Mutating a minibinder against a non-heme iron oxygenase ferredoxin subunit

The target was the non-heme iron oxygenase ferredoxin subunit from Bacteria candidate phyla.

Target sequence: MRKFITVAQASEIKPGVPLHVEVEDEPIALFKIEGNFYAIADVCTHDGGVLTGGTVEGVVITCPRHGAKFDITTGAVLSMPAFTPVKTYETRVDNGRLQILFDE

Starting binder sequence: SNVYGTLTFRLELLPSGLVRLRAHFLLFEDGVPRLEMNGEKDVPPEDVEDTQRDWRAAAEEFVRQQQ

Predicted complex (target, then binder):
Amino acid sequence: MRKFITVAQASEIKPGVPLHVEVEDEPIALFKIEGNFYAIADVCTHDGGVLTGGTVEGVVITCPRHGAKFDITTGAVLSMPAFTPVKTYETRVDNGRLQILFDE
Amino acid sequence: SNVYGTLTFRLELLPSGLVRLRAHFLLFEDGVPRLEMNGEKDVPPEDVEDTQRDWRAAAEEFVRQQQ
Repeated sequence: MRKFITVAQASEIKPGVPLHVEVEDEPIALFKIEGNFYAIADVCTHDGGVLTGGTVEGVVITCPRHGAKFDITTGAVLSMPAFTPVKTYETRVDNGRLQILFDE
Repeated sequence: SNVYGTLTFRLELLPSGLVRLRAHFLLFEDGVPRLEMNGEKDVPPEDVEDTQRDWRAAAEEFVRQQQ
């Protein structure tokens, strides 16, 4: 069953600065870009390293370990050494709370 | 079907003393390109060989998963 769960206050997410959270032991990176919120798995598909701590340029996050790039809005892989996309989560804001659609 | 990949590197020495490593990967299926992937990273010269080895291993693993 998928349902929306609260993962942060929307005000905690600063533009261009990813926020790492753990949801039921799943690492998730949260972003605010041009007024919109996005959520992706905080795991580089190249080697399993954490993506938060990398650089955000527009809608692109660059993994700090080996430089793989991903589109934050779709999860698409944009450069090697990663070759597969990262998982994305649908987001919404409800009464100032940032929520993601999550599988229980 | 016959699936294989090609990976090429180009290196550029930057004024900073770093090497800009660029990679170009193509995945072919039955002789037809299916996927193109590029990479770029600026690394210290002493890290170039290790980075190339890592990227080559990642590309080889990906090709194996497609076969």

Every structure and outcome here came from a computer prediction, and none was checked by experiment.

1. The first mutant carried K41H, in the binder's third strand, and it ranked better than the starting design. Lys41 had rested against target His66 and hydrogen-bonded to the backbone of Arg65. The histidine gave up that bond and lay against both His66 and Gly67, while binder Ala23 lost touch with target Met80. Perhaps this spot suited a compact, mostly neutral side chain more than a long, charged one. This mutant became the baseline.

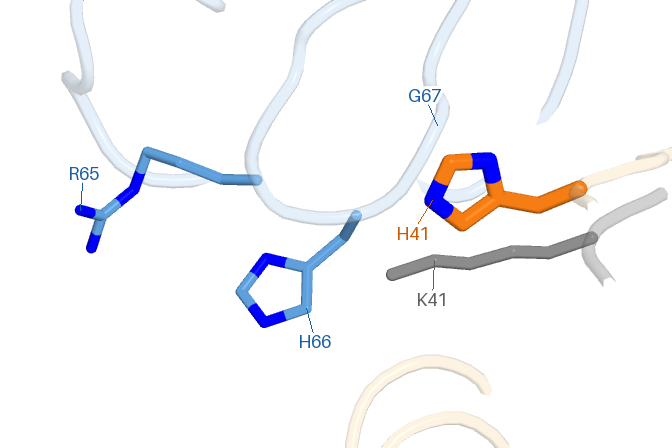
K41H beside target Arg65, His66 and Gly67, with the old side chain in gray, the new one in orange and target residues in blue. Throughout, dashed lines are the polar contacts of just the one model drawn; only those that persist from model to model count as bonds in the text.

2. Next came M37F and G39Y, both in the third strand, and predicted binding was far weaker than for the baseline. Binder Met37 had lain across target Ser79, Met80 and Phe83, with Gly39 just grazing the first two. The mutant could not be placed reliably on the target. Two added rings may have crowded a close approach, though neither was tested alone.

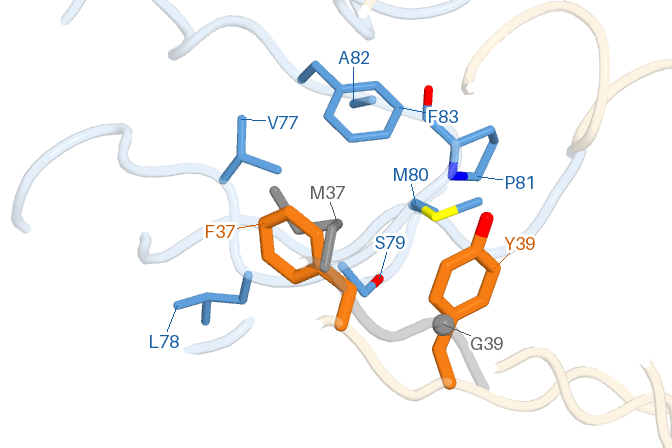
M37F and G39Y with the target stretch from Val77 to Phe83.

3. H41R returned to position 41, and its predicted effect was negative. Arginine kept the histidine's contacts with target His66 and Gly67 and added hydrogen bonds to the backbone of Pro64, Arg65 and His66. The extra bonds did not pay, possibly because a long, charged side chain is costly to hold still and strip of water. His41 stayed.

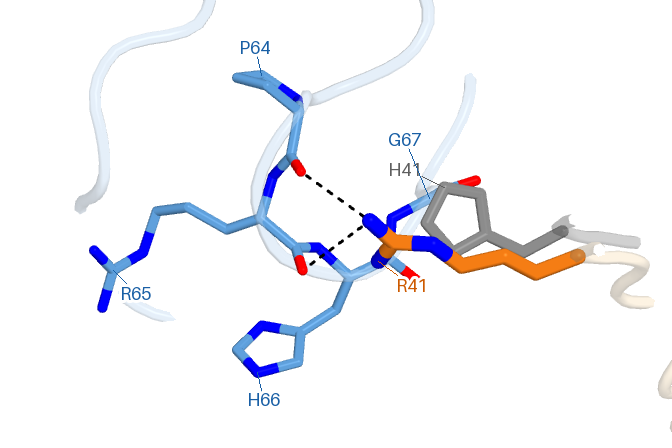
H41R with target Pro64, Arg65, His66 and Gly67.

4. With N38V, also in the third strand, predicted affinity was essentially unchanged. Valine made the same backbone-to-backbone hydrogen bond with target Met80 as asparagine had, which probably explained the tolerance, since that bond uses no side-chain atoms. Next door, binder Met37 traded its contact with target Met80 for one with Val77. The baseline kept Asn38.

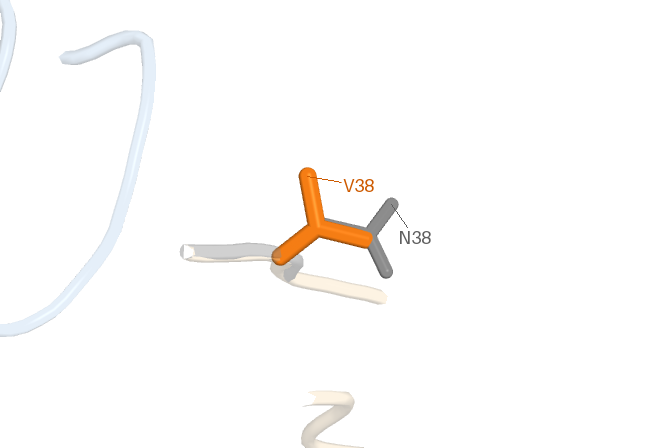
N38V, with no target residue near enough to be drawn.

5. F25M in the second strand, combined with W55I in the helix, ranked far worse. In the baseline, binder Phe25 met target Phe83, while Trp55 covered target His66, Met80 and Pro81 and hydrogen-bonded to the His66 backbone. No dependable bound structure emerged for the mutant. Losing two aromatic rings and a hydrogen-bond donor was a plausible cause, and both mutations were dropped.

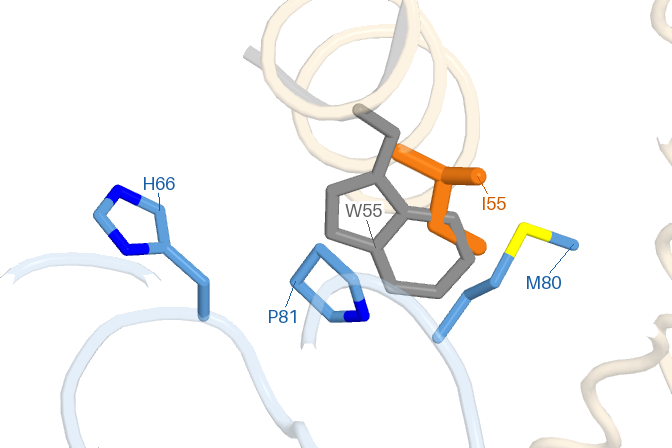
W55I with target His66, Met80 and Pro81.

6. The helix mutation A59K made predicted binding much weaker. Both the alanine and the lysine only brushed target Met80 and Phe83, so the contacts did not explain the drop. One possibility was that a long, charged side chain fitted poorly beside these hydrophobic residues. Ala59 was retained.

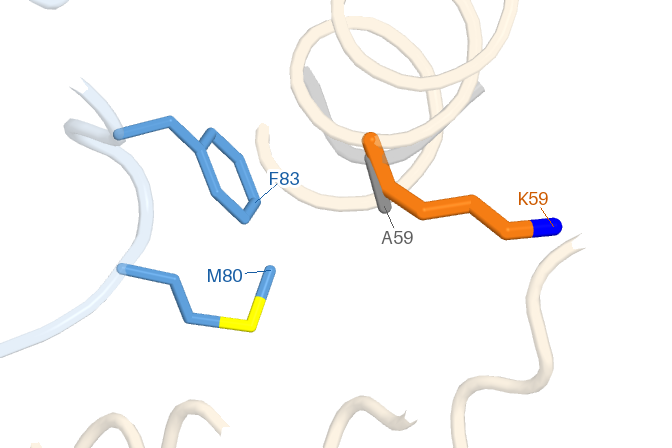
A59K with target Met80 and Phe83.

7. G5A in the first strand came with W55Y in the helix, and the predicted effect was positive. Neither residue at position 5 made lasting contact with the target. Tyrosine, like tryptophan an aromatic donor, kept the hydrogen bond to the target's His66 backbone and the contacts with Met80 and Pro81, but no longer packed against His66. Elsewhere, binder Ala23 reached target Met80, binder Met37 reached Val77, and binder His41 bonded to the Arg65 backbone. The smaller ring may have let the interface settle, or alanine may have steadied the strand. Both entered the baseline.

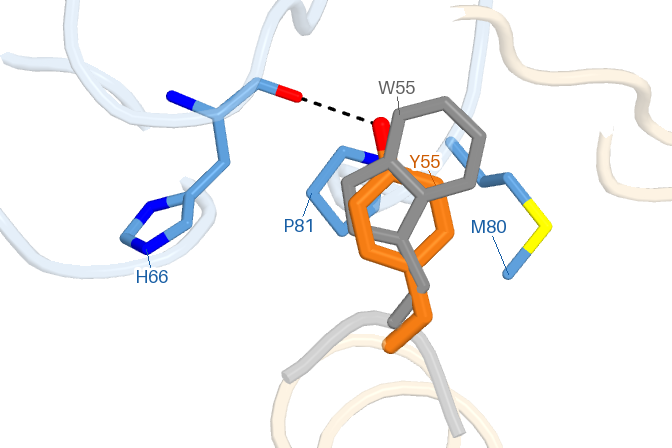
W55Y with target His66, Met80 and Pro81.

8. H41V, in the third strand, ranked about level with this new baseline. Valine still sat against target His66 and Gly67, but the bond to the Arg65 backbone disappeared, as did one between binder Asp54 and target His46. This suggested that compact packing mattered more at position 41 than hydrogen bonding. The baseline kept its histidine.

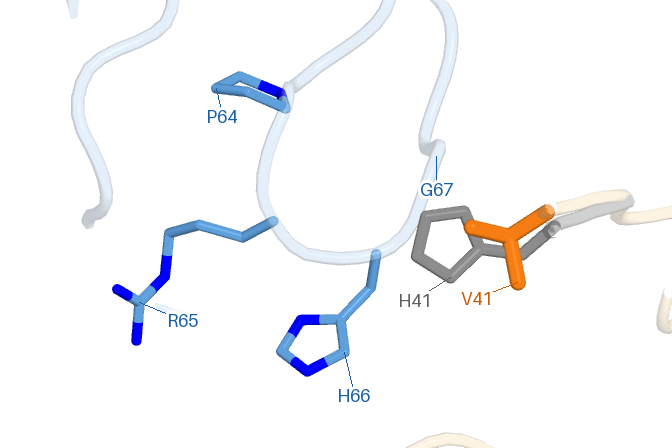
H41V with target Pro64, Arg65, His66 and Gly67.

9. For the helix pair A58F and F62N, predicted affinity was far lower. Binder Ala58 had fitted against target Pro81, and binder Phe62 against Phe83, but the mutant's placement was too uncertain to assign contacts. One mutation added bulk where a methyl group had sufficed, and the other made a hydrophobic contact polar. Either could have done the damage, and neither was kept.

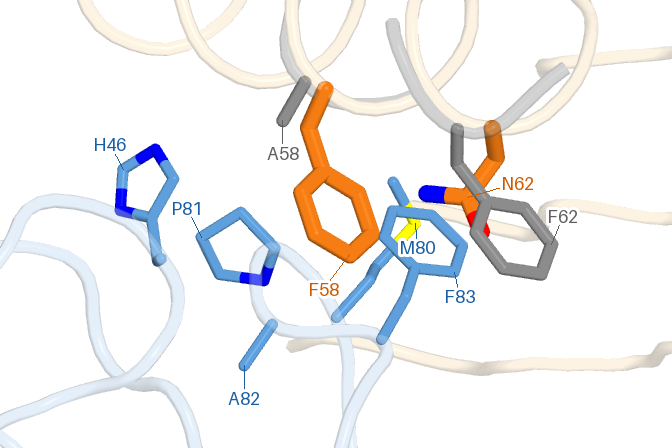
A58F and F62N laid onto the earlier design's pose, with target His46 and Met80 through Phe83.

10. F25I, alone in the second strand, ranked far worse than the baseline. Phe25 had by now been touching both target Met80 and Phe83, and with isoleucine no convincing complex was predicted. Hydrophobic character alone was apparently insufficient here. The flat ring may have been needed to reach the target or to support the binder's own core, and it remained in place.

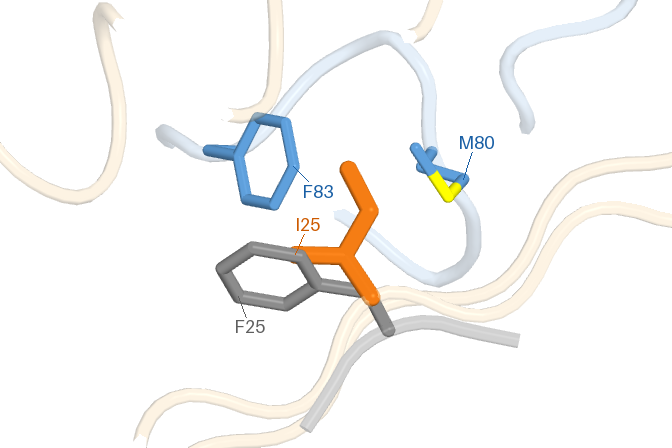
F25I laid onto the earlier design's pose, with target Met80 and Phe83.

11. Back in the helix, A59I had a negative predicted effect. Isoleucine pressed against target Met80 and Phe83, which alanine had only skimmed, but binder Asp54 lost its hydrogen bond to target His46. That bond had also vanished with H41V at no evident cost, so crowding seemed the likelier reason, in keeping with the lysine result. Alanine stayed.

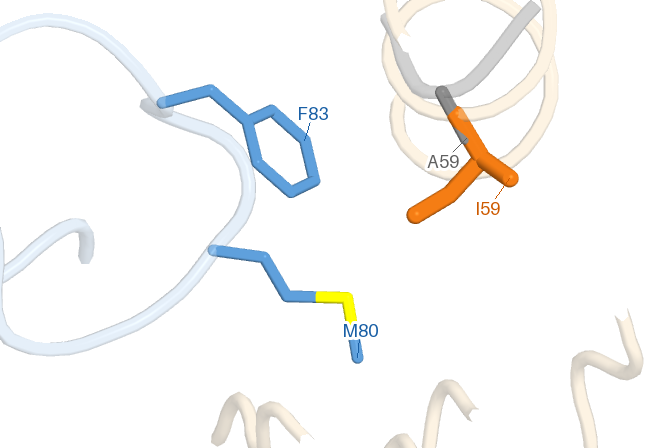
A59I with target Met80 and Phe83.

12. F25N and N38G, in the second and third strands, gave much weaker predicted binding. The baseline had Phe25 against target Met80 and Phe83, and a backbone bond from Asn38 to Met80, whereas the mutant found no well-defined position. Given the F25I result, losing the ring could have been enough, although glycine may also have loosened its strand. The pair was discarded.

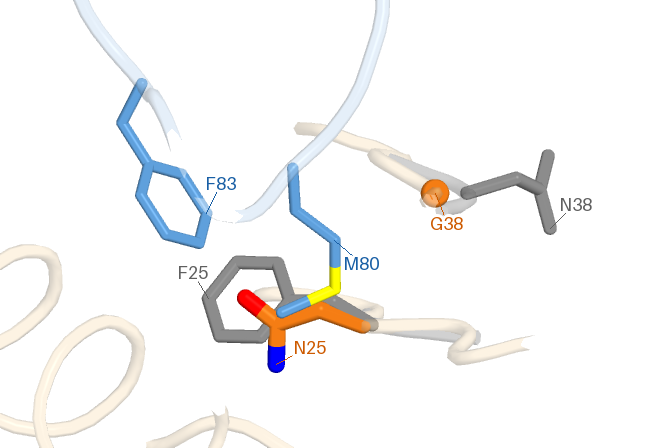
N38G and F25N laid onto the earlier design's pose, with target Met80 and Phe83.

13. A mutant with D54Q and E61D, both in the helix, ranked better. Gln54 stayed against target His66 but lacked the aspartate's hydrogen bond to His46, and binder Tyr55 gained packing against His66. Position 61 had no persistent target contact before or after. A neutral amide may have been easier to bury than a carboxylate, but the two mutations were never separated. Both were carried into the baseline.

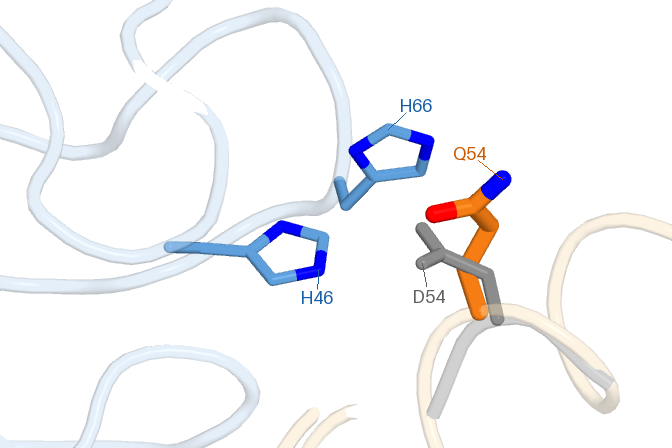
D54Q with target His46 and His66.

14. When F25S in the second strand was paired with Y55W in the helix, predicted affinity was much lower. Serine only grazed target Met80, where phenylalanine had engaged both Met80 and Phe83. Tryptophan kept tyrosine's contacts except for the packing against target His66. Binder Met37 shifted from target Val77 to Met80, binder Glu40 gained a backbone hydrogen bond to Lys69, and binder His41 lost its bond to Arg65. Since earlier baselines had tolerated Trp55, the missing ring at 25 was the stronger suspect. The baseline stood.

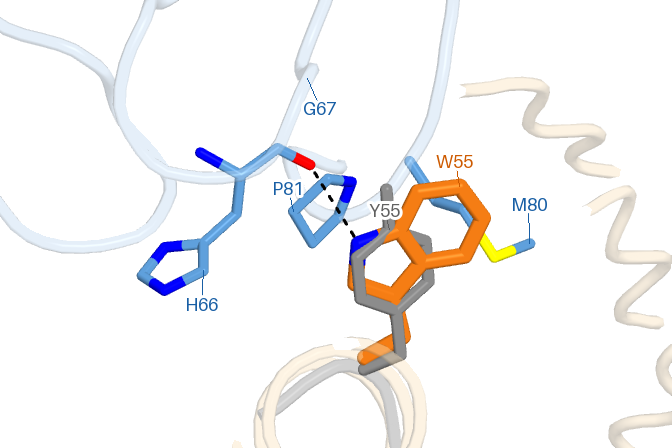
Y55W with target His66, Gly67, Met80 and Pro81.

15. M37L in the third strand and F62I in the helix had a strongly negative predicted effect. Leucine kept methionine's contacts with target Ser79 and Phe83 and exchanged Val77 for Met80, while isoleucine still touched Phe83 as phenylalanine had. Such similar contacts did not account for so large a fall. Branched side chains may have fitted less well around target Phe83, and neither was adopted.

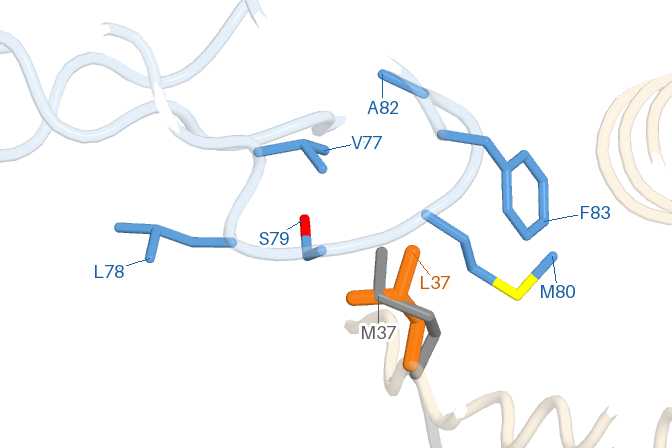
M37L with target Val77, Leu78, Ser79, Met80, Ala82 and Phe83.

16. G39P and H41K, both in the third strand, ranked far worse. Gly39 had lightly touched target Ser79 and Met80, and His41 had met target His66 and Gly67 while bonding to the Arg65 backbone. The mutant yielded no trustworthy arrangement. Lysine had been compatible with the starting interface, so proline, which tends to disrupt strands, was probably the larger problem. Both were left out.

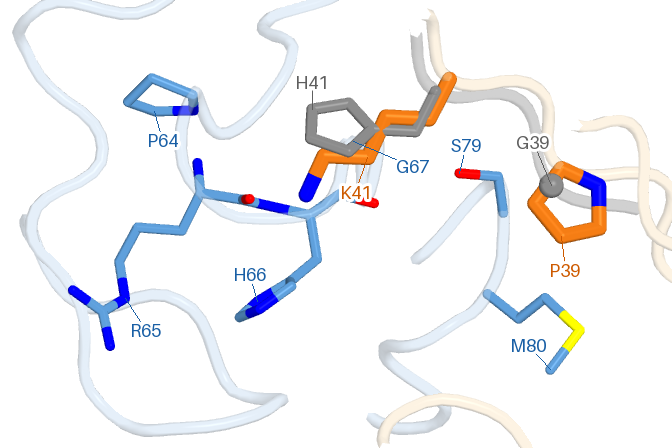
H41K and G39P laid onto the earlier design's pose, with target Pro64 through Gly67, Ser79 and Met80.

The best design overall was mutant 13, which carried G5A, K41H, D54Q, W55Y and E61D. It ranked far better than the start, and its interface was predicted with confidence.

Final binder sequence: SNVYATLTFRLELLPSGLVRLRAHFLLFEDGVPRLEMNGEHDVPPEDVEDTQRQYRAAAEDFVRQQQ

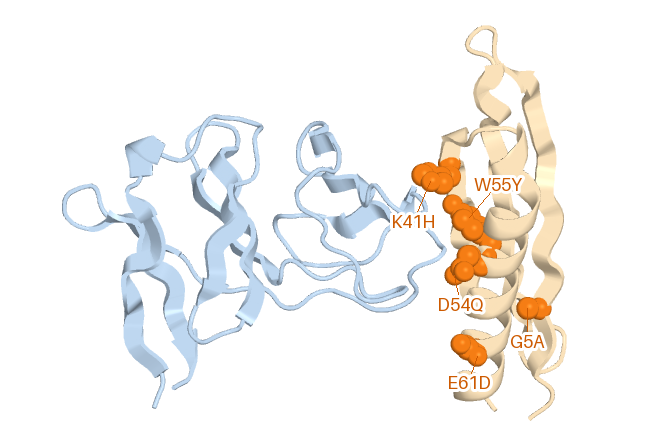
The whole final complex, with the target in pale blue, the binder in pale orange and the side chains that differ from the start as orange spheres.

Taken together, the predictions favored a closely fitted hydrophobic surface around target Met80, Pro81 and Phe83. Binder Leu7, Phe25, Met37, Tyr55, Ala58 and Phe62 supplied it, alongside a backbone hydrogen bond from position 38, where asparagine and valine served about equally. The clearest preferences were for the aromatic ring at 25 and a small residue at neighboring 59. Support for keeping Met37, Gly39, Ala58 and Phe62 came only from paired mutations.

Around target His66, the predictions favored a compact side chain at binder position 41, either histidine or valine. They also favored an aromatic hydrogen-bond donor at 55 and neutral glutamine at 54, though Tyr55 and Gln54 each arrived with a second mutation. They argued against long, positively charged residues at 41 or 59, probably against bulk or proline at 39, and against assuming that an added hydrogen bond or contact would strengthen predicted binding.